Fitting a nanobody to a Desulfovibrio ferrophilus helix-turn-helix protein

How does a binder cover a surface that mixes aromatic rings, small nonpolar side chains, charges and exposed backbone? Nonpolar groups need a close fit, while polar groups need partners to replace the water they lose. That is the problem posed by this site on a putative transcription regulator with a helix-turn-helix domain from Desulfovibrio ferrophilus. All structures and outcomes here come from a computer model and, however plausible, have not been checked by experiment.

Target sequence: MEKIIVNLCESLHLQKPNRQARLKAWMVTYGLESRELARAAGVSPQMMSMIISGRRAPRERIERLVQAGVPRELLPDPREGKRSSSSSIA

Starting nanobody: QVQLVETGGGLVQAGGSLRLSCATSGFILKLAEVGWYRQAPGKERELVASISHGGNIKYADSVKGRFTISRDNAKNTISLEMNSLKPDDTAVYYCNIKGIFRGDYENWGQGTQVTVSS

Predicted structure:
Amino acid sequence: MEKIIVNLCESLHLQKPNRQARLKAWMVTYGLESRELARAAGVSPQMMSMIISGRRAPRERIERLVQAGVPRELLPDPREGKRSSSSSIA
Amino acid sequence: QVQLVETGGGLVQAGGSLRLSCATSGFILKLAEVGWYRQAPGKERELVASISHGGNIKYADSVKGRFTISRDNAKNTISLEMNSLKPDDTAVYYCNIKGIFRGDYENWGQGTQVTVSS
Repeated sequence: MEKIIVNLCESLHLQKPNRQARLKAWMVTYGLESRELARAAGVSPQMMSMIISGRRAPRERIERLVQAGVPRELLPDPREGKRSSSSSIA
Repeated sequence: QVQLVETGGGLVQAGGSLRLSCATSGFILKLAEVGWYRQAPGKERELVASISHGGNIKYADSVKGRFTISRDNAKNTISLEMNSLKPDDTAVYYCNIKGIFRGDYENWGQGTQVTVSS
């Protein structure tokens, strides 16, 4: 999945783009509009815009997007900044 | 949860027509290659028709000109219009979604029987 996005960045000698930029580039690559993601997540266009920007990360809606085929690494982390590289026992 | 439900199968006379429909939920169809496969008793499952995420359509040689695959991304539906049916088309027909980002993201319906009598 991310191989196409990473290859484009390398071809243009760009730094790796942030999550939101990678999500938007991915959406353009596969012909997706935010309204389609909004329908899949069951949210308003305004809420979808906030999810895309990372201002909102509602856990249930993020999981619906992942199950609908959106790569998890392109979506905001509902655990507010937790990374996948390591975990702490809660 | 991804769900695929096939409808439209049944018994039909040779030369007749059927329209199969696959209702999907829980997946964005643009993010998948979608398709119809079939399996007759004692045979391997074979591709009948597919639509890539980019819209490219493939048909098995045995059905070209007789079958038409389509999808409606807004209605989450994959369809197969089958015309000029032959007894050799008798099989269980399966709707399929293959995710384009992860090879393990593949889902199948339970299948619908199509029986073509001579």

Residues are numbered sequentially along each chain, without an antibody numbering scheme. The nanobody starts with F27, I28, K30 and L31 of its CDR1 loop against the target, joined by H53 of CDR2 and I100 and F101 of CDR3. Each variant is built on and compared with the reference, the best design so far.

What happens with L31S, in CDR1? Result: predicted binding is much weaker. The leucine lies against target W26, Y30, L32, G69 and V70, whereas the serine variant has no reliable pose. A small polar side chain probably leaves this nonpolar patch poorly covered.

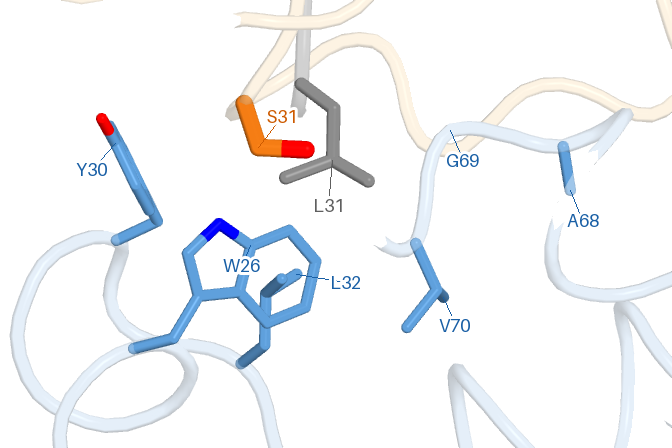
L31S near target W26, Y30 and L32, with the old side chain gray, the new one orange and target residues blue. Here and below, any dashes link polar atoms that lie close in one sampled model; some don't hold up in repeat predictions, and the text doesn't count them.

How does K30L, one position earlier, fare? Result: it scores below the reference. The lysine forms a salt bridge with target E36, hydrogen bonds to the backbone of target G31 and rests on target L32. Leucine keeps only the L32 contact. Binder Y105 gains contact with target Q67, but that apparently cannot replace the polar interactions.

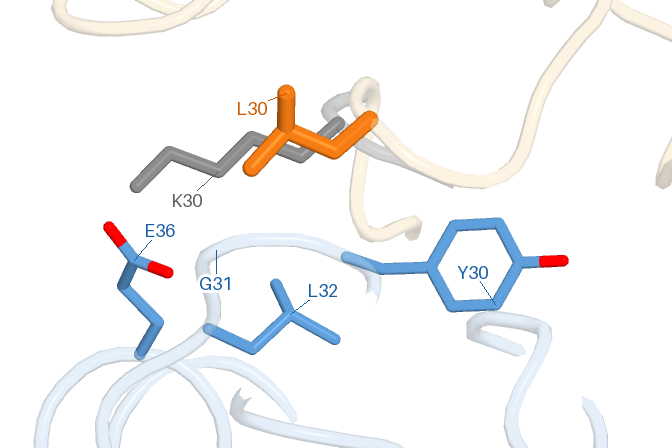
K30L beside target G31, L32 and E36.

What about I28W+L31F, both in CDR1? Result: this is expected to be a much weaker binder. In the reference, I28 touches target A40 and A68 and shares a backbone hydrogen bond with A68, while L31 covers the patch around target W26. The variant cannot be placed with confidence. Crowding is plausible, though either ring could be responsible.

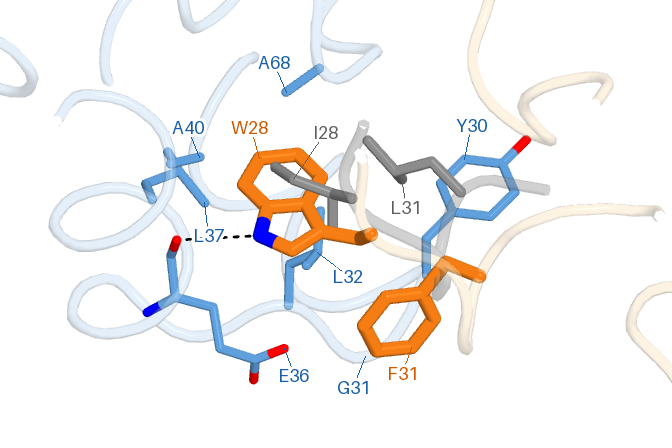
I28W+L31F with target Y30, L32, L37, A40 and A68.

How does I28A+F101M, spanning CDR1 and CDR3, compare? Result: predicted binding is weaker. Alanine keeps the backbone bond to target A68 but loses the packing against A40 and A68. Methionine meets the same target residues as phenylalanine: W26, Y30 and P71. Lost packing at 28 may be the cost, but so may the missing ring at 101.

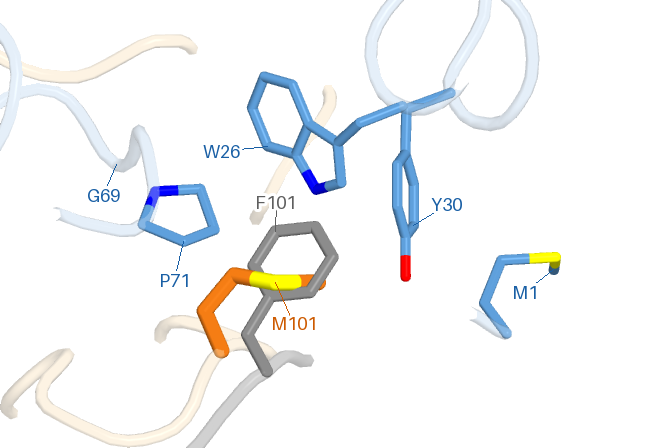
F101M beside target W26, Y30 and P71.

And I28V+F101V, at the same positions? Result: the variant scores far below the reference, and its pose is uncertain. Valine may be too short to reach target A40 from position 28, or to cover target W26, Y30 and P71 from 101. Since the even smaller alanine at 28 kept a pose, the change at 101 is suspect, though not tested alone.

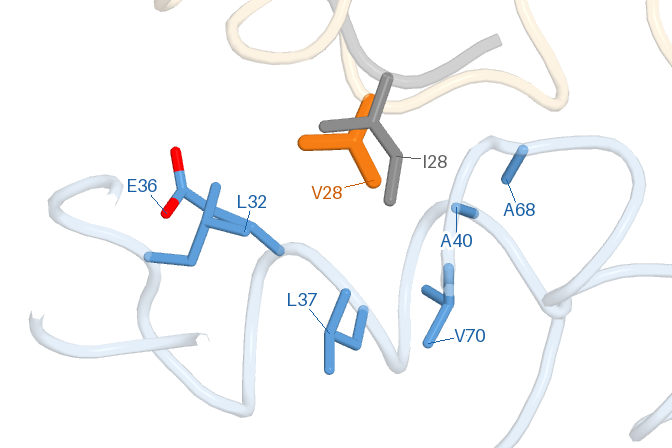
I28V near target L37, A40 and A68.

What does R102N do in CDR3? Result: predicted binding is stronger, and this becomes the reference. Arginine has no lasting contact with the target, while asparagine hydrogen bonds to the backbone of target V66. A short amide probably suits this helix end, where backbone groups can be left without partners.

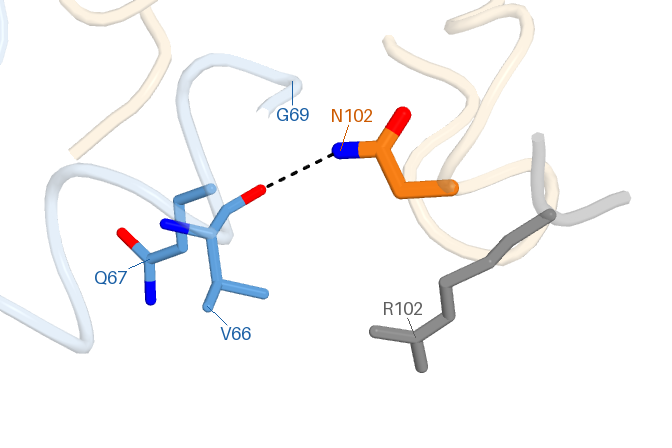
R102N near target V66, Q67 and G69, with the old binder laid onto the new pose.

Does I28L, a swap between isomers in CDR1, matter? Result: it scores about level with the reference and is not kept. Isoleucine now touches target L37, A40 and A68. Leucine adds target L32 and E36 and preserves the backbone bond, so a longer list of contacts need not mean a better prediction.

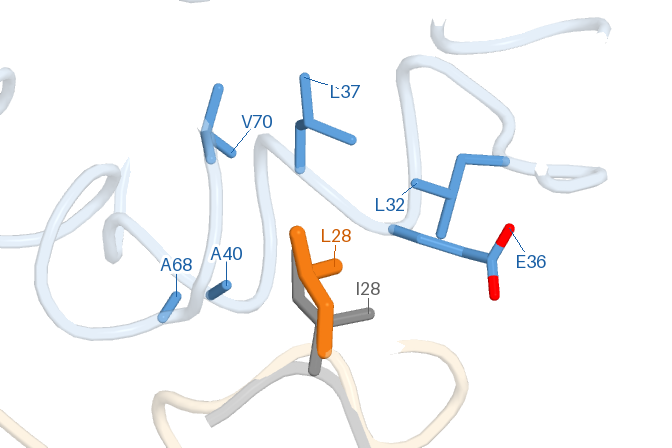
I28L among target L32, E36, L37, A40 and A68.

What follows from L31V+K58N, in CDR1 and CDR2? Result: the variant is expected to be a stronger binder, and both mutations are carried forward. Valine retains target W26, Y30 and G69 but gives up L32, which binder I28 picks up. Binder F27 loses target G69. Neither residue at 58 makes steady contact. CDR1 may settle better around valine, but the credit cannot be divided.

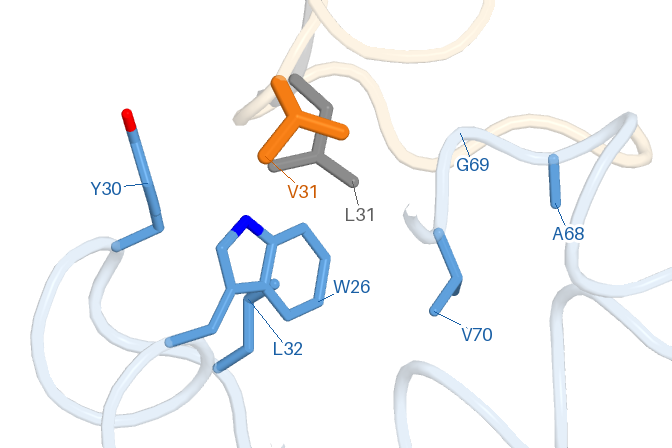
L31V near target W26, Y30, L32 and G69.

How about F27Y, which adds a hydroxyl in CDR1? Result: predicted binding is essentially unchanged, so the reference stays. Tyrosine keeps target Q67 and A68 and adds G69. Meanwhile binder I28 loses target A40, I100 loses target Y30, and N102 loses a hydrogen bond that the reference makes to the backbone of target Q67. The gain and losses may cancel.

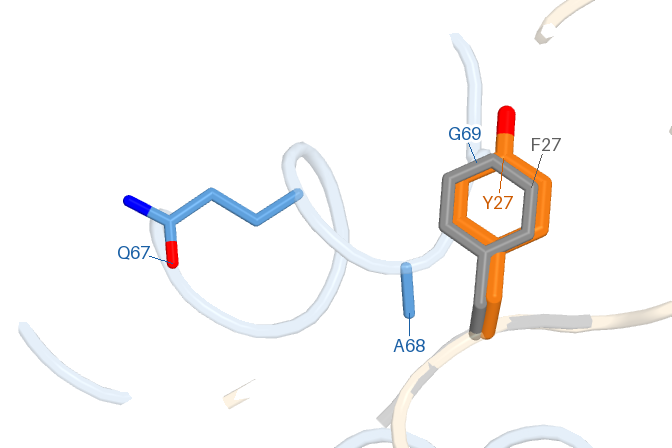
F27Y beside target Q67, A68 and G69.

What comes of H53S+N102G, in CDR2 and CDR3? Result: it scores far below the reference. Histidine and serine alike only graze target Y30. Glycine loses asparagine's hydrogen bonds to the backbone of target V66 and Q67, merely brushing R72 and E73, and binder F27 leaves Q67. The missing amide is the likelier cause, although H53S may contribute.

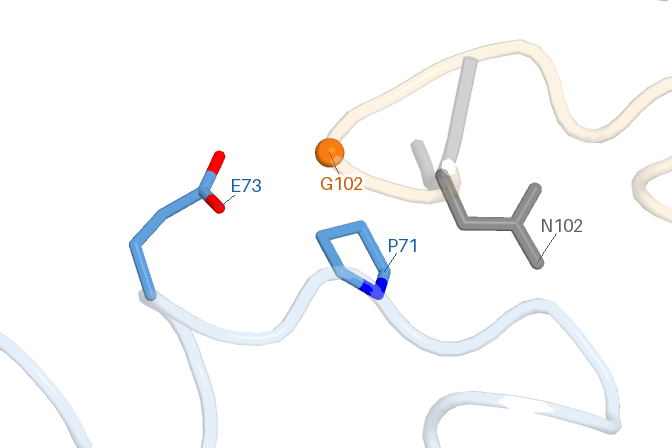
N102G near target P71 and E73, with the old binder laid onto the new pose.

What if CDR1 takes F27Y+V31F? Result: predicted binding is far weaker, and no dependable pose emerges. F27Y alone was neutral, which points to V31F. The space against target W26, Y30 and G69 accepts valine or leucine but appears too tight for a ring.

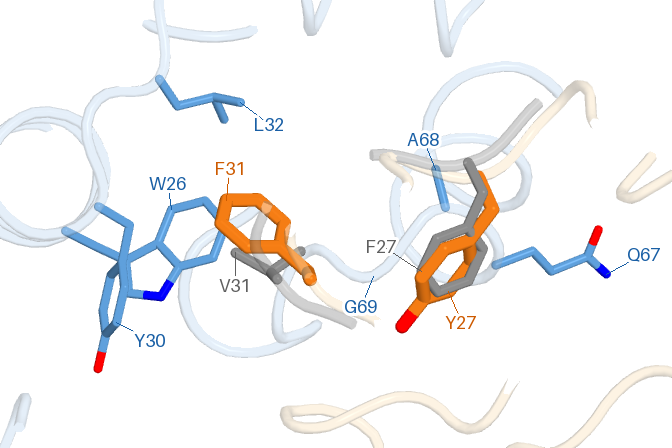
F27Y+V31F with target W26, Y30, Q67, A68 and G69.

Where does I28V+K30T, also in CDR1, land? Result: far below the reference. Valine keeps target L32 and the backbone bond but loses packing on L37, A40 and A68. Threonine makes neither the salt bridge to target E36 nor the hydrogen bond to G31. Both losses probably matter, outweighing new contacts of binder F27 with target G69 and binder Y105 with target V66.

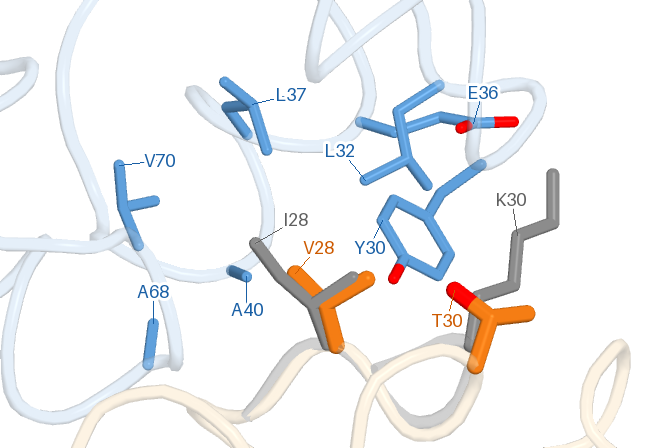
I28V+K30T near target L32, E36, L37, A40 and A68.

What is the effect of I100V+N102Y in CDR3? Result: a much weaker binder is expected. Valine loses isoleucine's contact with target Y30. Tyrosine leans on target V66 and R72 in place of asparagine's hydrogen bonds, and binder F27 gains target G69. Packing may be a poor substitute for those bonds, though the mutations are not separated.

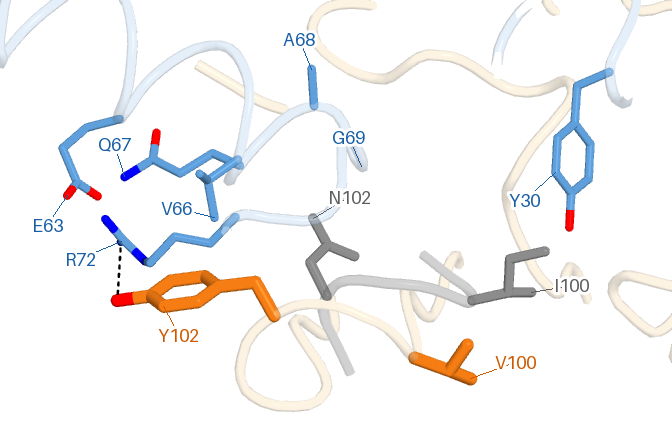
I100V+N102Y with target Y30, V66, Q67 and R72.

How does the same loop respond to I100Y+Y105L? Result: the score hardly moves, and neither mutation is kept. Position 100 again loses target Y30, suggesting that this contact is dispensable, while leucine at 105 takes over tyrosine's contact with target Q67. Binder N102 trades its bond to the Q67 backbone for one to target V70 and packs against V66, and binder F27 gains target G69.

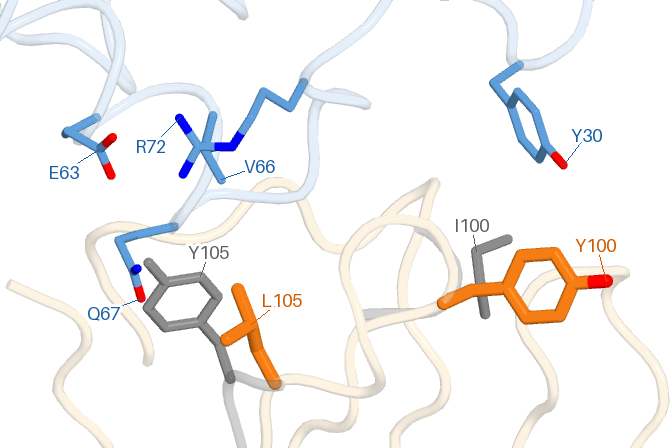
I100Y+Y105L with target Y30, V66 and Q67.

What about F27W+N102V, in CDR1 and CDR3? Result: predicted binding is much weaker, with no trustworthy pose. Tryptophan puts more bulk where phenylalanine meets target Q67 and A68, and valine's side chain cannot hydrogen bond to the target backbone as asparagine's does. Either could be the cause.

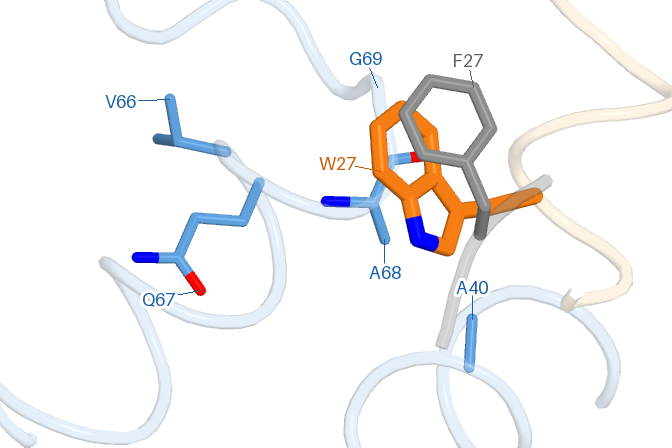
F27W near target Q67, A68 and G69, with the variant laid onto the earlier design's pose.

What does F27L do in CDR1? Result: it scores above the reference and replaces it. Phenylalanine presses on target Q67 and A68, whereas leucine only skims these and A40. Binder I100 also loses target Y30. The contacts do not explain the gain, but they suggest that a ring at 27 is unnecessary.

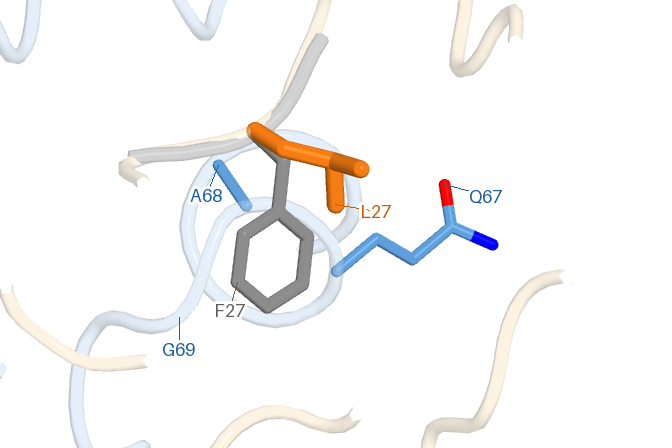
F27L beside target Q67, A68 and G69.

How does I28L+G54R, in CDR1 and CDR2, fare? Result: predicted binding is stronger, and both mutations join the reference. Leucine keeps isoleucine's contacts with target L32, L37, A40 and A68, including the backbone bond, and adds E36. Neither residue at 54 touches the target consistently. I28L was neutral earlier, so the gain may come indirectly from G54R, or from leucine suiting the since-altered CDR1.

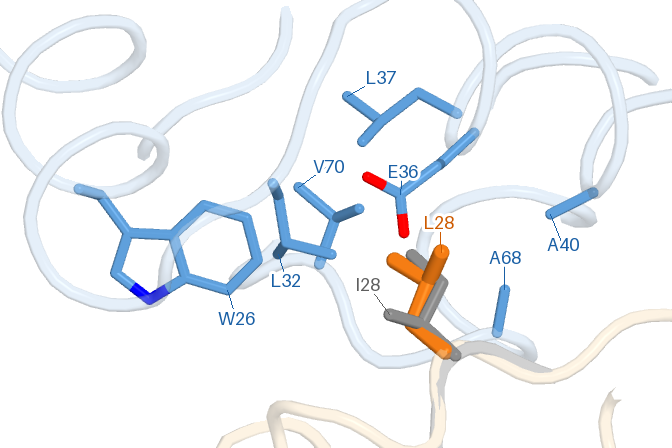
I28L among target L32, E36, L37, A40 and A68.

And what happens with L28Y in CDR1? Result: it is expected to be a far weaker binder. Leucine sits among target L32, E36, L37, A40 and A68, but the tyrosine variant finds no convincing pose. The hollow is probably too small for the ring, consistent with the earlier variant containing I28W.

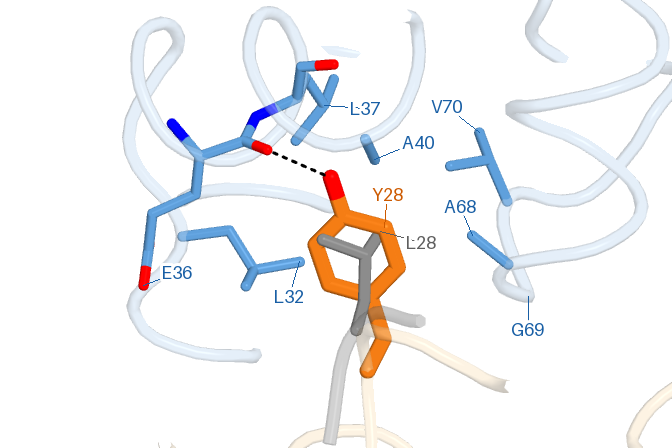
L28Y near target L32, L37, A40 and A68.

The best design overall carries F27L+I28L+L31V+G54R+K58N+R102N. It scores far above the starting nanobody, and its interface is modelled with confidence.

Final nanobody: QVQLVETGGGLVQAGGSLRLSCATSGLLLKVAEVGWYRQAPGKERELVASISHRGNINYADSVKGRFTISRDNAKNTISLEMNSLKPDDTAVYYCNIKGIFNGDYENWGQGTQVTVSS

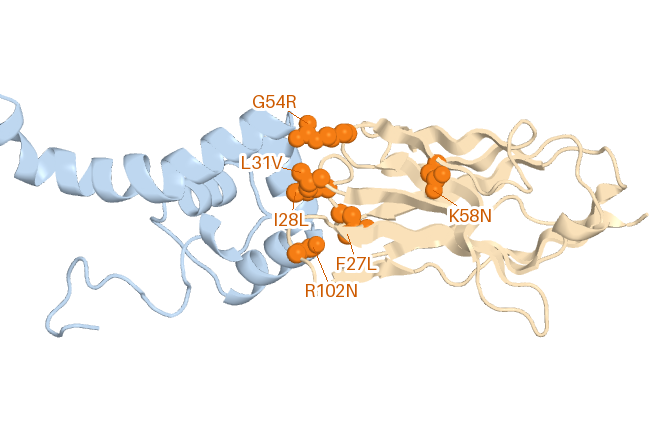
The whole final complex, with the target pale blue, the binder pale orange and side chains that differ from the start as orange spheres.

So what does this target want? The predictions favor closely fitting aliphatic side chains in CDR1: leucine or isoleucine at binder position 28, against target L32, L37, A40 and A68 with a backbone hydrogen bond to A68, and valine or leucine at 31, against target W26, Y30 and G69. In CDR3, F101 covers target W26, Y30 and P71, and is worth keeping, although it was only changed alongside other mutations.

They also favor polar partners beside this nonpolar core: lysine at binder position 30 for target E36 and the G31 backbone, and asparagine at 102 for the backbone of target V66 and Q67. Binder H53 and Y105 add contacts of less certain value. Position 27 does better with leucine than phenylalanine, while R54 and N58 belong to improved variants without any steady target contact.

The predictions argue against aromatic rings at 28 or 31, serine at 31, and giving up the hydrogen-bonding side chains at 30 or 102. Shortening residue 28 also looks unfavorable, though it was only tried in paired mutations.